# A nanobody against a Myb/SANT-like domain-containing protein from *Lactuca virosa*

Target sequence: MDSNTERRLPLWDTPTHMVFVELCLNEARLGNKPGSHFNKAGYDNLINNMKEQTGKTLNHKQIKIDWESMKRDWRLFDRLMRLESGIGWDPVNKSIVASSEWWDEKIKVDKDYDKFRGKNLEMYQTHYVALFRDYVTVGDIS

Starting nanobody, numbered sequentially along the chain: QVQLVESGGGLVQVGGSLRLSCVVSGSIKDIYLVGWYRQAPGKRREMVADIYKNGFIVYAGSVKGRFTISRDNAKKTSYLQMNNVKPEDTGVYYCRLLSDDEYWGQGTQVTVSS

Backbone model:
Amino acid sequence: MDSNTERRLPLWDTPTHMVFVELCLNEARLGNKPGSHFNKAGYDNLINNMKEQTGKTLNHKQIKIDWESMKRDWRLFDRLMRLESGIGWDPVNKSIVASSEWWDEKIKVDKDYDKFRGKNLEMYQTHYVALFRDYVTVGDIS
Amino acid sequence: QVQLVESGGGLVQVGGSLRLSCVVSGSIKDIYLVGWYRQAPGKRREMVADIYKNGFIVYAGSVKGRFTISRDNAKKTSYLQMNNVKPEDTGVYYCRLLSDDEYWGQGTQVTVSS
């Protein structure tokens, strides 16, 4: 395990990740996420509340890495849903509908697409959209 | 040229319903999504709902369960059904269409009164 310049941050189990996502939403509602990243108060609250609710002691760098990973995942998902042909959405199972051949070809090109294959993606529809869909001001569209 | 024309805005009482329509004229090659956005005075324009070409739908948390986006591709029209409206729903509602380019309508005013 790498313990030197970059803290190796584990992928959290699903319950812990859900707590983190909910806490991120709360900080955004409080105004502690101007634009696409949290301010100092937001990071401090995330650290404190993650400790309080999960018992995990985290630092600013770990929170930032997990936040940036979520942002990257949202951007990849959003781009896939906007641009790719030959896929559908299953509103019952909250999943992407595509053939095995489609998935095999796509994952050869970009292995990160494998994180969506066969997964319940409801969090993208509910939580990530709330966190990462940018607002557009009148007259500022470019 | 592509134009988006909203209709259906107006005055509605709290708890009431309103249906907005957006008609697309002109030719667009590939539509990625269509959606509805709103702007209250002094606030940023915010997403209300988007429907992606593959049928994936997203809603703002503040409208989920009350508003429904739909589309009729044959009529080149998208709809926003607004039910159980609240004072905070007041604003100018804009239709948005995303393709290789982004298109906006001129907006339609929705005013919720008690």
């Amino acid at each position: 395990m790498d313990s030197n310049t970059e803290r190796r941050l584990p992928l959290w189990d699903t319950p812990t990740h859900m707590v983190f996502v909910e806490l991120c939403l709360n900080e955004a509602r409080l105004g502690n996420k101007p634009g696409s990243h949290f301010n100092k108060a937001g990071y401090d609250n995330l650290i404190n509340n993650m400790k309080e609710q999960t018992g995990k002691t985290l630092n600013h760098k770990q929170i930032k890495i997990d936040w940036e990973s979520m942002k990257r995942d949202w951007r990849l998902f959003d781009r896939l849903m906007r641009l790719e042909s030959g896929i559908g959405w299953d509103p019952v199972n909250k999943s992407i509908v595509a053939s095995s051949e489609w998935w095999d070809e796509k994952i050869k090109v970009d292995k990160d697409y494998d994180k969506f294959r066969g997964k319940n993606l409801e969090m993208y529809q509910t939580h990530y959209v709330a966190l990462f869909r940018d607002y557009v001001t009148v007259g500022d569209i470019s | 040229q592509v134009q988006l024309v909203e209709s259906g805005g107006g005055l509605v009482q709290v708890g009431g319903s309103l249906r907005l329509s957006c008609v697309v004229s002109g030719s667009i090659k590939d539509i990625y999504l269509v959606g509805w956005y709103r702007q209250a005075p002094g606030k940023r324009r915010e997403m209300v709902a988007d429907i992606y070409k593959n049928g994936f739908i997203v809603y703002a948390g503040s409208v989920k369960g009350r508003f429904t986006i739909s589309r009729d591709n044959a009529k080149k029209t998208s709809y926003l059904q607004m039910n159980n409206v609240k004072p905070e729903d007041t604003g100018v509602y804009y239709c948005r269409l995303l393709s290789d380019d982004e298109y906006w309508g001129q907006g339609t005013q929705v005013t919720v009164s008690s």

All structures and binding outcomes here are computed predictions, not measurements.

## Tyr52Leu

Tyr52, in the binder's CDR2 loop, hydrogen-bonds to target Asp78 and Arg133 and rests against Met81 and Arg82. Replacing it with leucine is predicted to weaken the interaction greatly. No reliable bound arrangement emerges, probably because leucine offers neither the ring's broad face nor its hydroxyl. The starting sequence remains the working design.

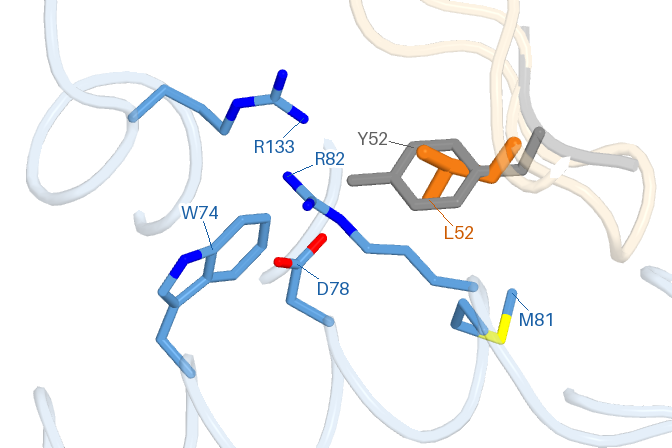
Tyr52Leu overlaid on the earlier pose near target Asp78, Met81, Arg82 and Arg133, with the old side chain gray, the new one orange and target residues blue. In every panel, a dashed line is a polar contact in that particular model; the description keeps to bonds found in a majority of the models.

## Leu33Phe + Tyr52Lys

Leu33 in CDR1 lies against target Arg82, which binder Tyr52 also touches. With phenylalanine and lysine in their places, the binder is expected to bind far worse. Its position on the target becomes uncertain, and the pair is dropped. Lysine would bring positive charge close to two target arginines, although the bulkier Phe33 may share the blame.

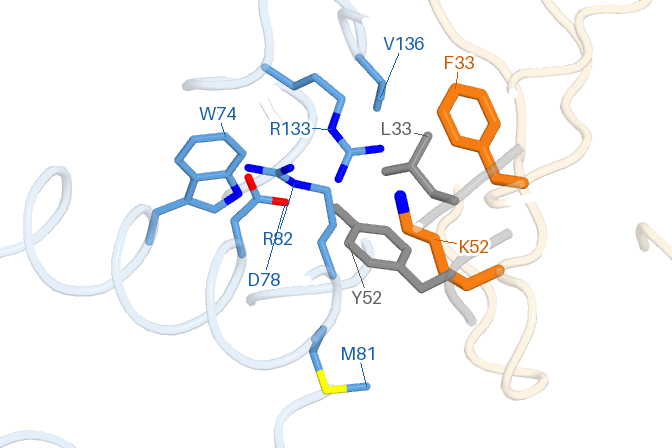
Leu33Phe + Tyr52Lys near target Asp78, Met81, Arg82 and Arg133.

## Val58Leu

Val58 in CDR2 touches Val129 on a target helix. In the leucine variant, modelled binding is about as strong as in the working design. The longer side chain also reaches target Trp74 and Gln125, and binder Lys53 gains a hydrogen bond to the target's Arg82 backbone. These additions bring no clear benefit, so valine stays.

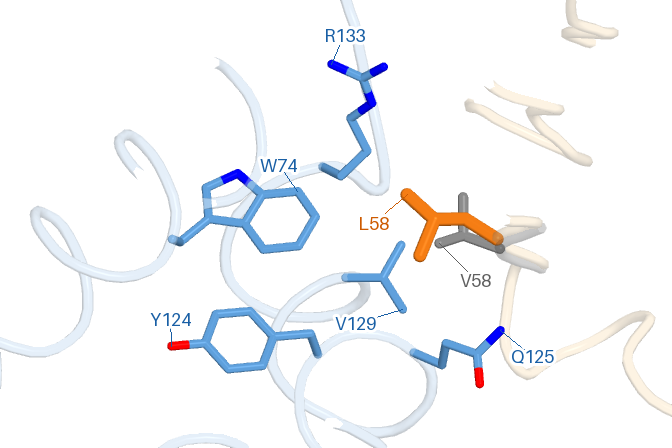
Val58Leu among target Trp74, Tyr124, Gln125 and Val129.

## Asn54Tyr + Phe56Ala

In CDR2, Asn54 touches target Met81, Ile87 and Gly88 and forms a main-chain hydrogen bond with Trp89. Binder Phe56 sits against target Phe77, Met81, Trp89 and Gln125. Predicted affinity after both substitutions stands far below that of the working design. The variant has no dependable docking position and is set aside. Tyrosine may crowd the close approach to the target backbone, but the two effects cannot be separated here.

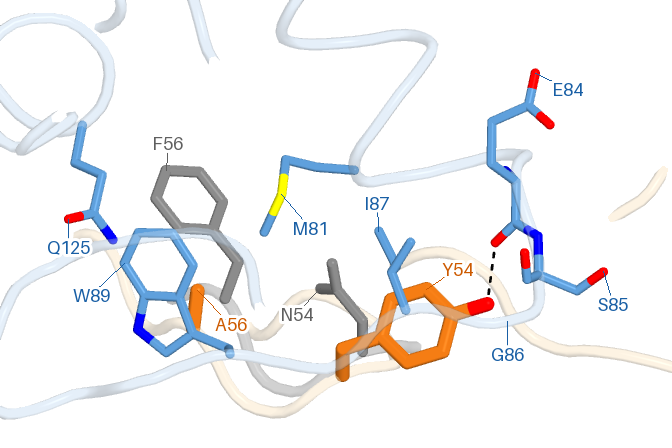
Asn54Tyr + Phe56Ala near target Met81, Ile87, Trp89 and Gln125.

## Gly55Arg + Ile57Ala

Also in CDR2, Gly55 grazes target Trp89, while the Ile57 backbone hydrogen-bonds to target Gln125. The predicted effect of arginine and alanine here is much weaker binding. No convincing complex forms in the model, and neither is kept. Alanine could make the same backbone bond, so the cause may be loop shape: glycine permits turns that other residues resist.

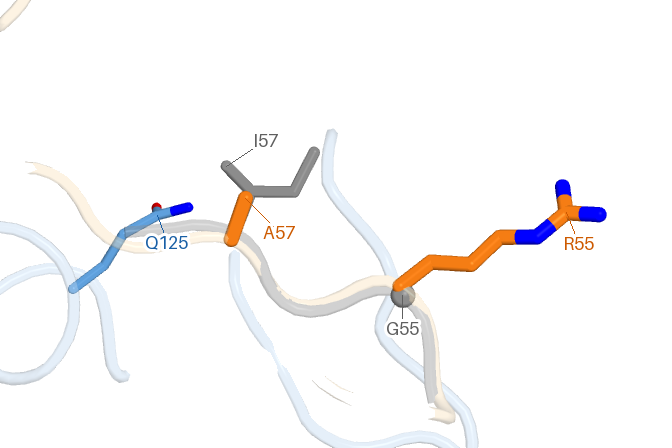
Gly55Arg + Ile57Ala with target Gln125.

## Lys53Arg

Lys53 in CDR2 hydrogen-bonds to the backbone of target Leu83. With arginine installed, the design is predicted to be a superior binder. Arg53 bonds to the backbones of both Arg82 and Leu83 and also leans against Arg82. Its guanidinium group carries several hydrogen-bond donors, which probably suits the carbonyls exposed at the end of this target helix. This becomes the working design.

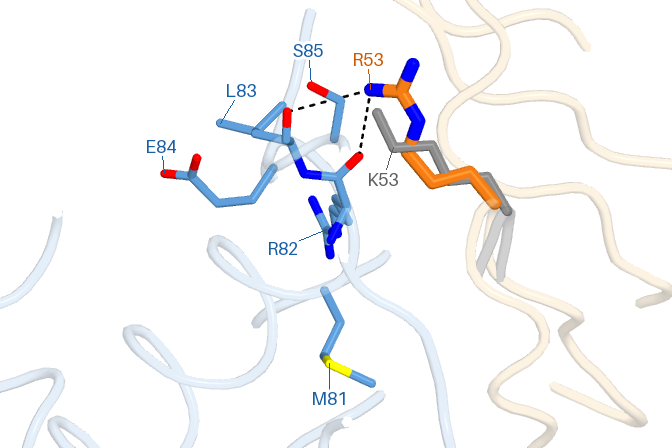
Lys53Arg beside target Met81, Arg82, Leu83 and Glu84.

## Leu33Phe + Phe56Asn

Binder Leu33 contacts target Arg82, and binder Phe56 covers the largely nonpolar patch around target Phe77, Met81 and Trp89. Together, these substitutions are predicted to weaken the interaction severely. The model cannot place the binder with confidence, so the working design stands. A polar amide may suit that patch poorly, or Phe33, present in an earlier loss too, may crowd Arg82.

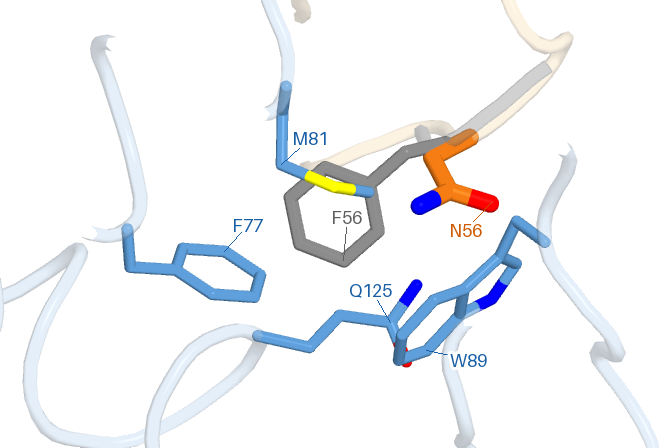
Phe56Asn overlaid on the earlier pose near target Phe77, Met81, Trp89 and Gln125.

## Val58Ser + Arg96Asp

Binder Val58 now touches target Gln125 and Val129, while Arg96 in CDR3 lies near the like-charged target Arg133. With serine and aspartate in place, the binder is expected to bind much worse. No trustworthy pose remains, and both are discarded. Reversing the charge looks attractive, but serine sacrifices nonpolar contact, and Arg96 may have a structural role that its target contacts do not reveal.

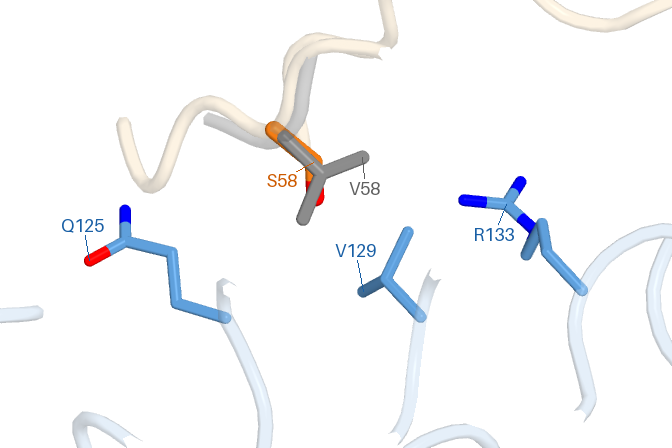
Val58Ser overlaid on the earlier pose near target Gln125, Val129 and Arg133.

## Tyr32Gln + Val58Leu

Tyr32 in CDR1 rests on target Arg82 and Leu83, and binder Val58 on target Gln125 and Val129. In this double variant, predicted binding is stronger than in the working design. Gln32 keeps both contacts and adds a hydrogen bond to Arg82, while Leu58 extends to target Trp74. Binder Arg53 loses its bond to the Leu83 backbone.

The earlier neutral result for Val58Leu points toward glutamine as the source of the gain, but that design lacked Arg53, so the credit is uncertain. Both substitutions are carried forward.

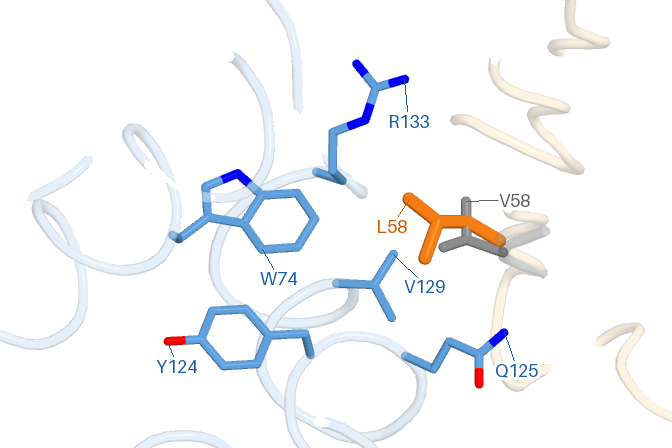
Val58Leu among target Trp74, Tyr124, Gln125 and Val129.

## Asp50His

Asp50 in CDR2 forms a salt bridge with target Arg133. Computed affinity after the change to histidine falls far below that of the working design. His50 only brushes Arg133 and lacks the negative charge to pair with it, which probably explains the loss. Aspartate is retained.

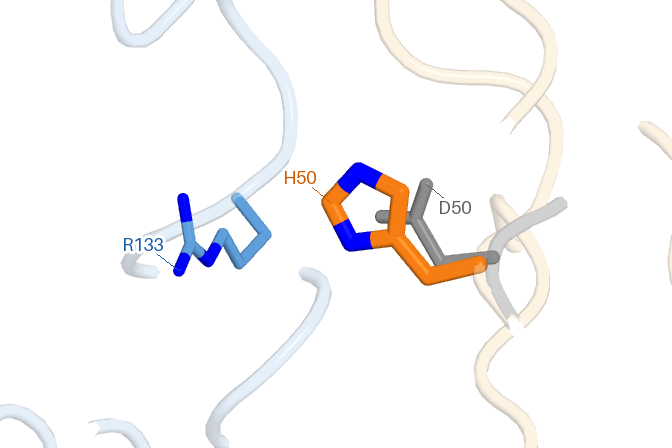
Asp50His beside target Arg133.

## Tyr52Met + Arg96Asn

Binder Tyr52 hydrogen-bonds to target Asp78 and lies against Met81 and Arg82, while binder Arg96 remains near target Arg133. The expected effect of methionine and asparagine is far weaker binding. The binding mode becomes uncertain, and the pair is rejected. Losing the tyrosine ring and hydroxyl could suffice, as Tyr52Leu suggests, so little can be concluded about Asn96.

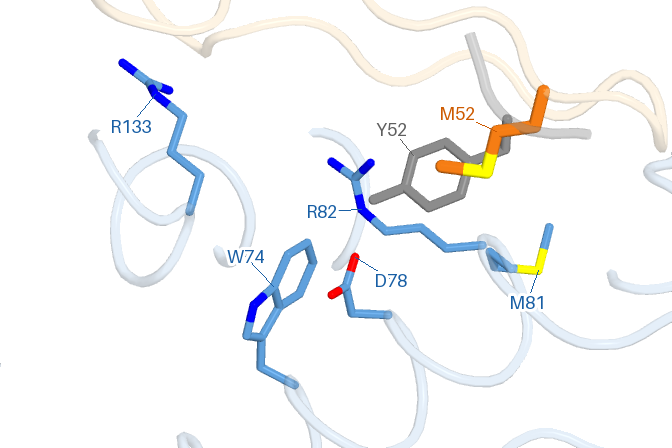
Tyr52Met near target Asp78, Met81, Arg82 and Arg133.

## Gln32Lys + Asn54Pro

Binder Gln32 hydrogen-bonds to target Arg82 and touches Leu83, while binder Asn54 meets target Met81 and Ile87. With lysine and proline installed, the design is predicted to be a markedly inferior binder. Lys32 retains only Leu83, and Pro54 makes no lasting contact.

Elsewhere, binder Arg53 shifts its backbone partner from target Arg82 to Met81, and binder Ile57 loses its bond to Gln125. Repulsion between lysine and Arg82, distortion of CDR2 by proline, or both could be responsible. Neither substitution is kept.

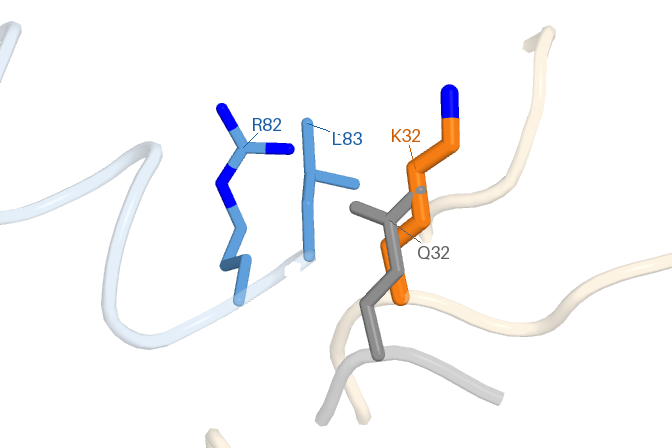
Gln32Lys beside target Arg82 and Leu83.

## Tyr52Leu + Phe56Leu

These two CDR2 rings share target Met81, with Tyr52 also bonding to target Asp78 and Phe56 reaching Phe77, Trp89 and Gln125. Exchanging both for leucine is predicted to weaken the interaction sharply. No credible pose is found, and the working design is unchanged. Tyr52Leu alone had a similar effect, so this says little about position 56.

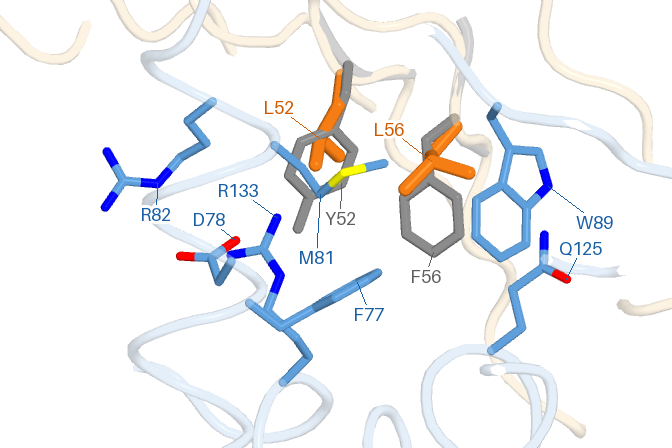
Tyr52Leu + Phe56Leu overlaid on the earlier pose near target Phe77, Asp78, Met81, Arg82 and Trp89.

## Phe56Ala + Glu102Asp

Binder Phe56 contacts target Phe77, Met81, Trp89 and Gln125, whereas Glu102 in CDR3 has no persistent partner at this stage. With alanine and aspartate in place, the binder is predicted to bind better. Ala56 touches only Trp89, and Asp102 skims target Gly139 and Ile141. Meanwhile, binder Tyr52 gains contact with target Phe77, framework Met47 meets target Val129, and binder Asn54 hydrogen-bonds to the target's Gly88 backbone.

Removing the ring may let its neighbors settle closer, though neither substitution is isolated. The result also casts suspicion on Asn54Tyr in the earlier pairing with Phe56Ala. Both substitutions enter the working design.

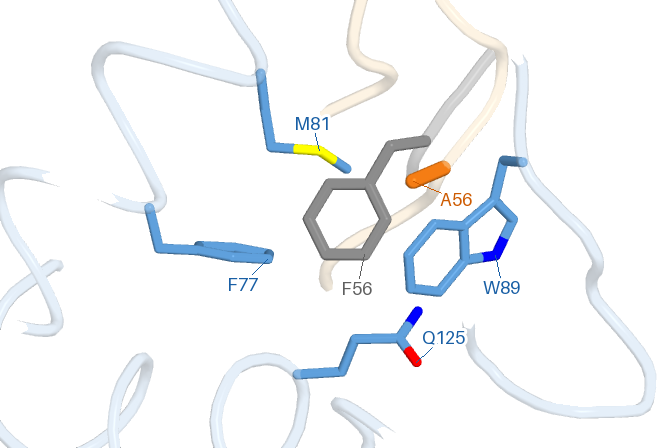
Phe56Ala near target Phe77, Met81, Trp89 and Gln125.

## Gln32Asp

Binder Gln32 still hydrogen-bonds to target Arg82 and touches both it and Leu83. In the aspartate variant, modelled binding is far weaker than in the working design. Asp32 stays against Arg82 but loses the hydrogen bond and the Leu83 contact. A new bond from binder Tyr52 to target Arg133 does not compensate. Despite its complementary charge, aspartate is probably too short to do glutamine's job, and Gln32 stays.

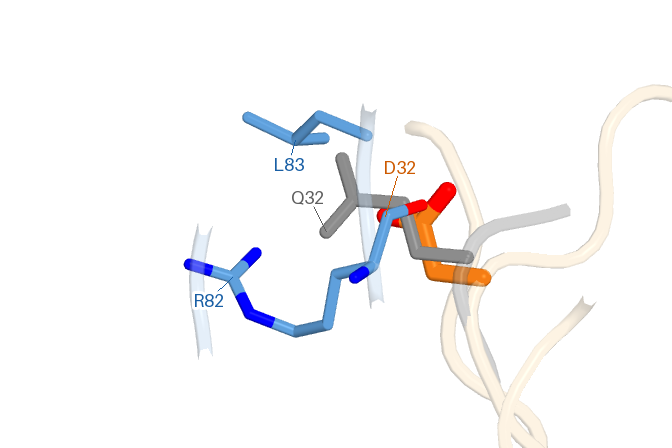
Gln32Asp beside target Arg82 and Leu83.

## Tyr52Asp

Binder Tyr52 now lies against target Phe77, Asp78, Met81 and Arg82 and hydrogen-bonds to Asp78. Predicted affinity after the change to aspartate stands far below that of the working design. No well-defined complex results. Aspartate removes the ring and would put negative charge near Asp78, either of which could explain the loss. Tyrosine is kept.

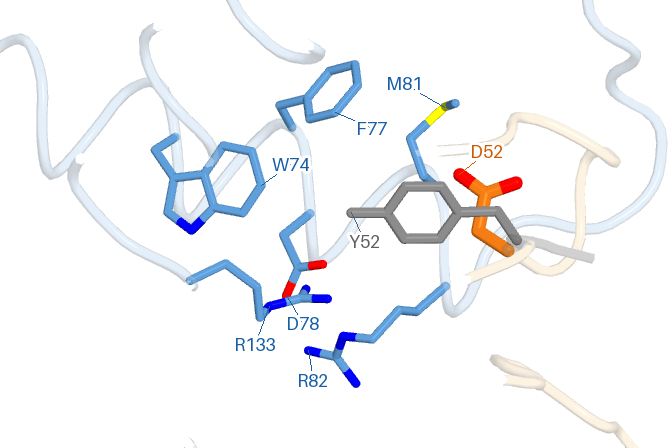
Tyr52Asp overlaid on the earlier pose near target Phe77, Asp78, Met81 and Arg82.

## The resulting binder

The best design carries Tyr32Gln + Lys53Arg + Phe56Ala + Val58Leu + Glu102Asp. It is predicted to bind far better than the starting nanobody, with a confidently modelled interface.

Final sequence: QVQLVESGGGLVQVGGSLRLSCVVSGSIKDIQLVGWYRQAPGKRREMVADIYRNGAILYAGSVKGRFTISRDNAKKTSYLQMNNVKPEDTGVYYCRLLSDDDYWGQGTQVTVSS

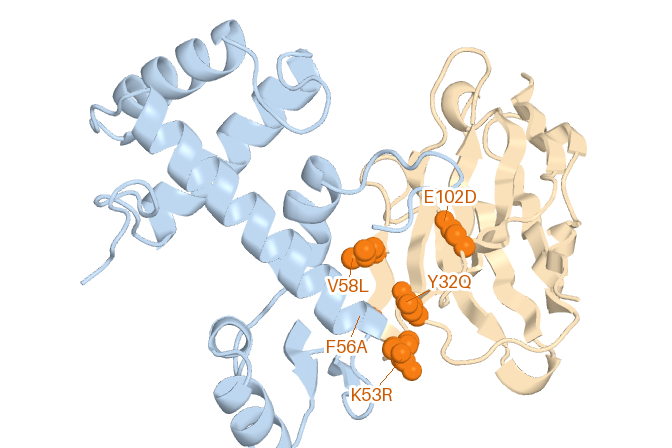
The whole final complex, with the target pale blue, the binder pale orange and side chains that differ from the start as orange spheres.

## What the target asks of a binder

The predictions favor an interface centered on CDR2. Binder position 52 calls for tyrosine, with its ring against the target's Phe77–Arg82 helix and its hydroxyl bonded to Asp78. Position 50 favors aspartate opposite target Arg133. Position 53 does better with arginine than lysine against the target backbone at Arg82, and position 32 suits a long, neutral, polar glutamine spanning Arg82 and Leu83.

Binder position 58 accepts valine or leucine against target Val129, and position 56 can be as small as alanine, at least alongside Asp102. Framework residues complete the modelled interface, with binder Arg45 and Met47 forming main-chain hydrogen bonds to target Val136 and Asp134, respectively.

The predictions argue against replacing Tyr52 or Asp50, and against a charged residue at position 32. Binder Leu33, Asn54, Gly55, Ile57 and Arg96 are also best left alone, though they were changed only in pairs. Neither added contacts nor apparent charge complementarity guarantees a predicted gain, and the favored designs all preserve the Asp50 and Tyr52 anchors.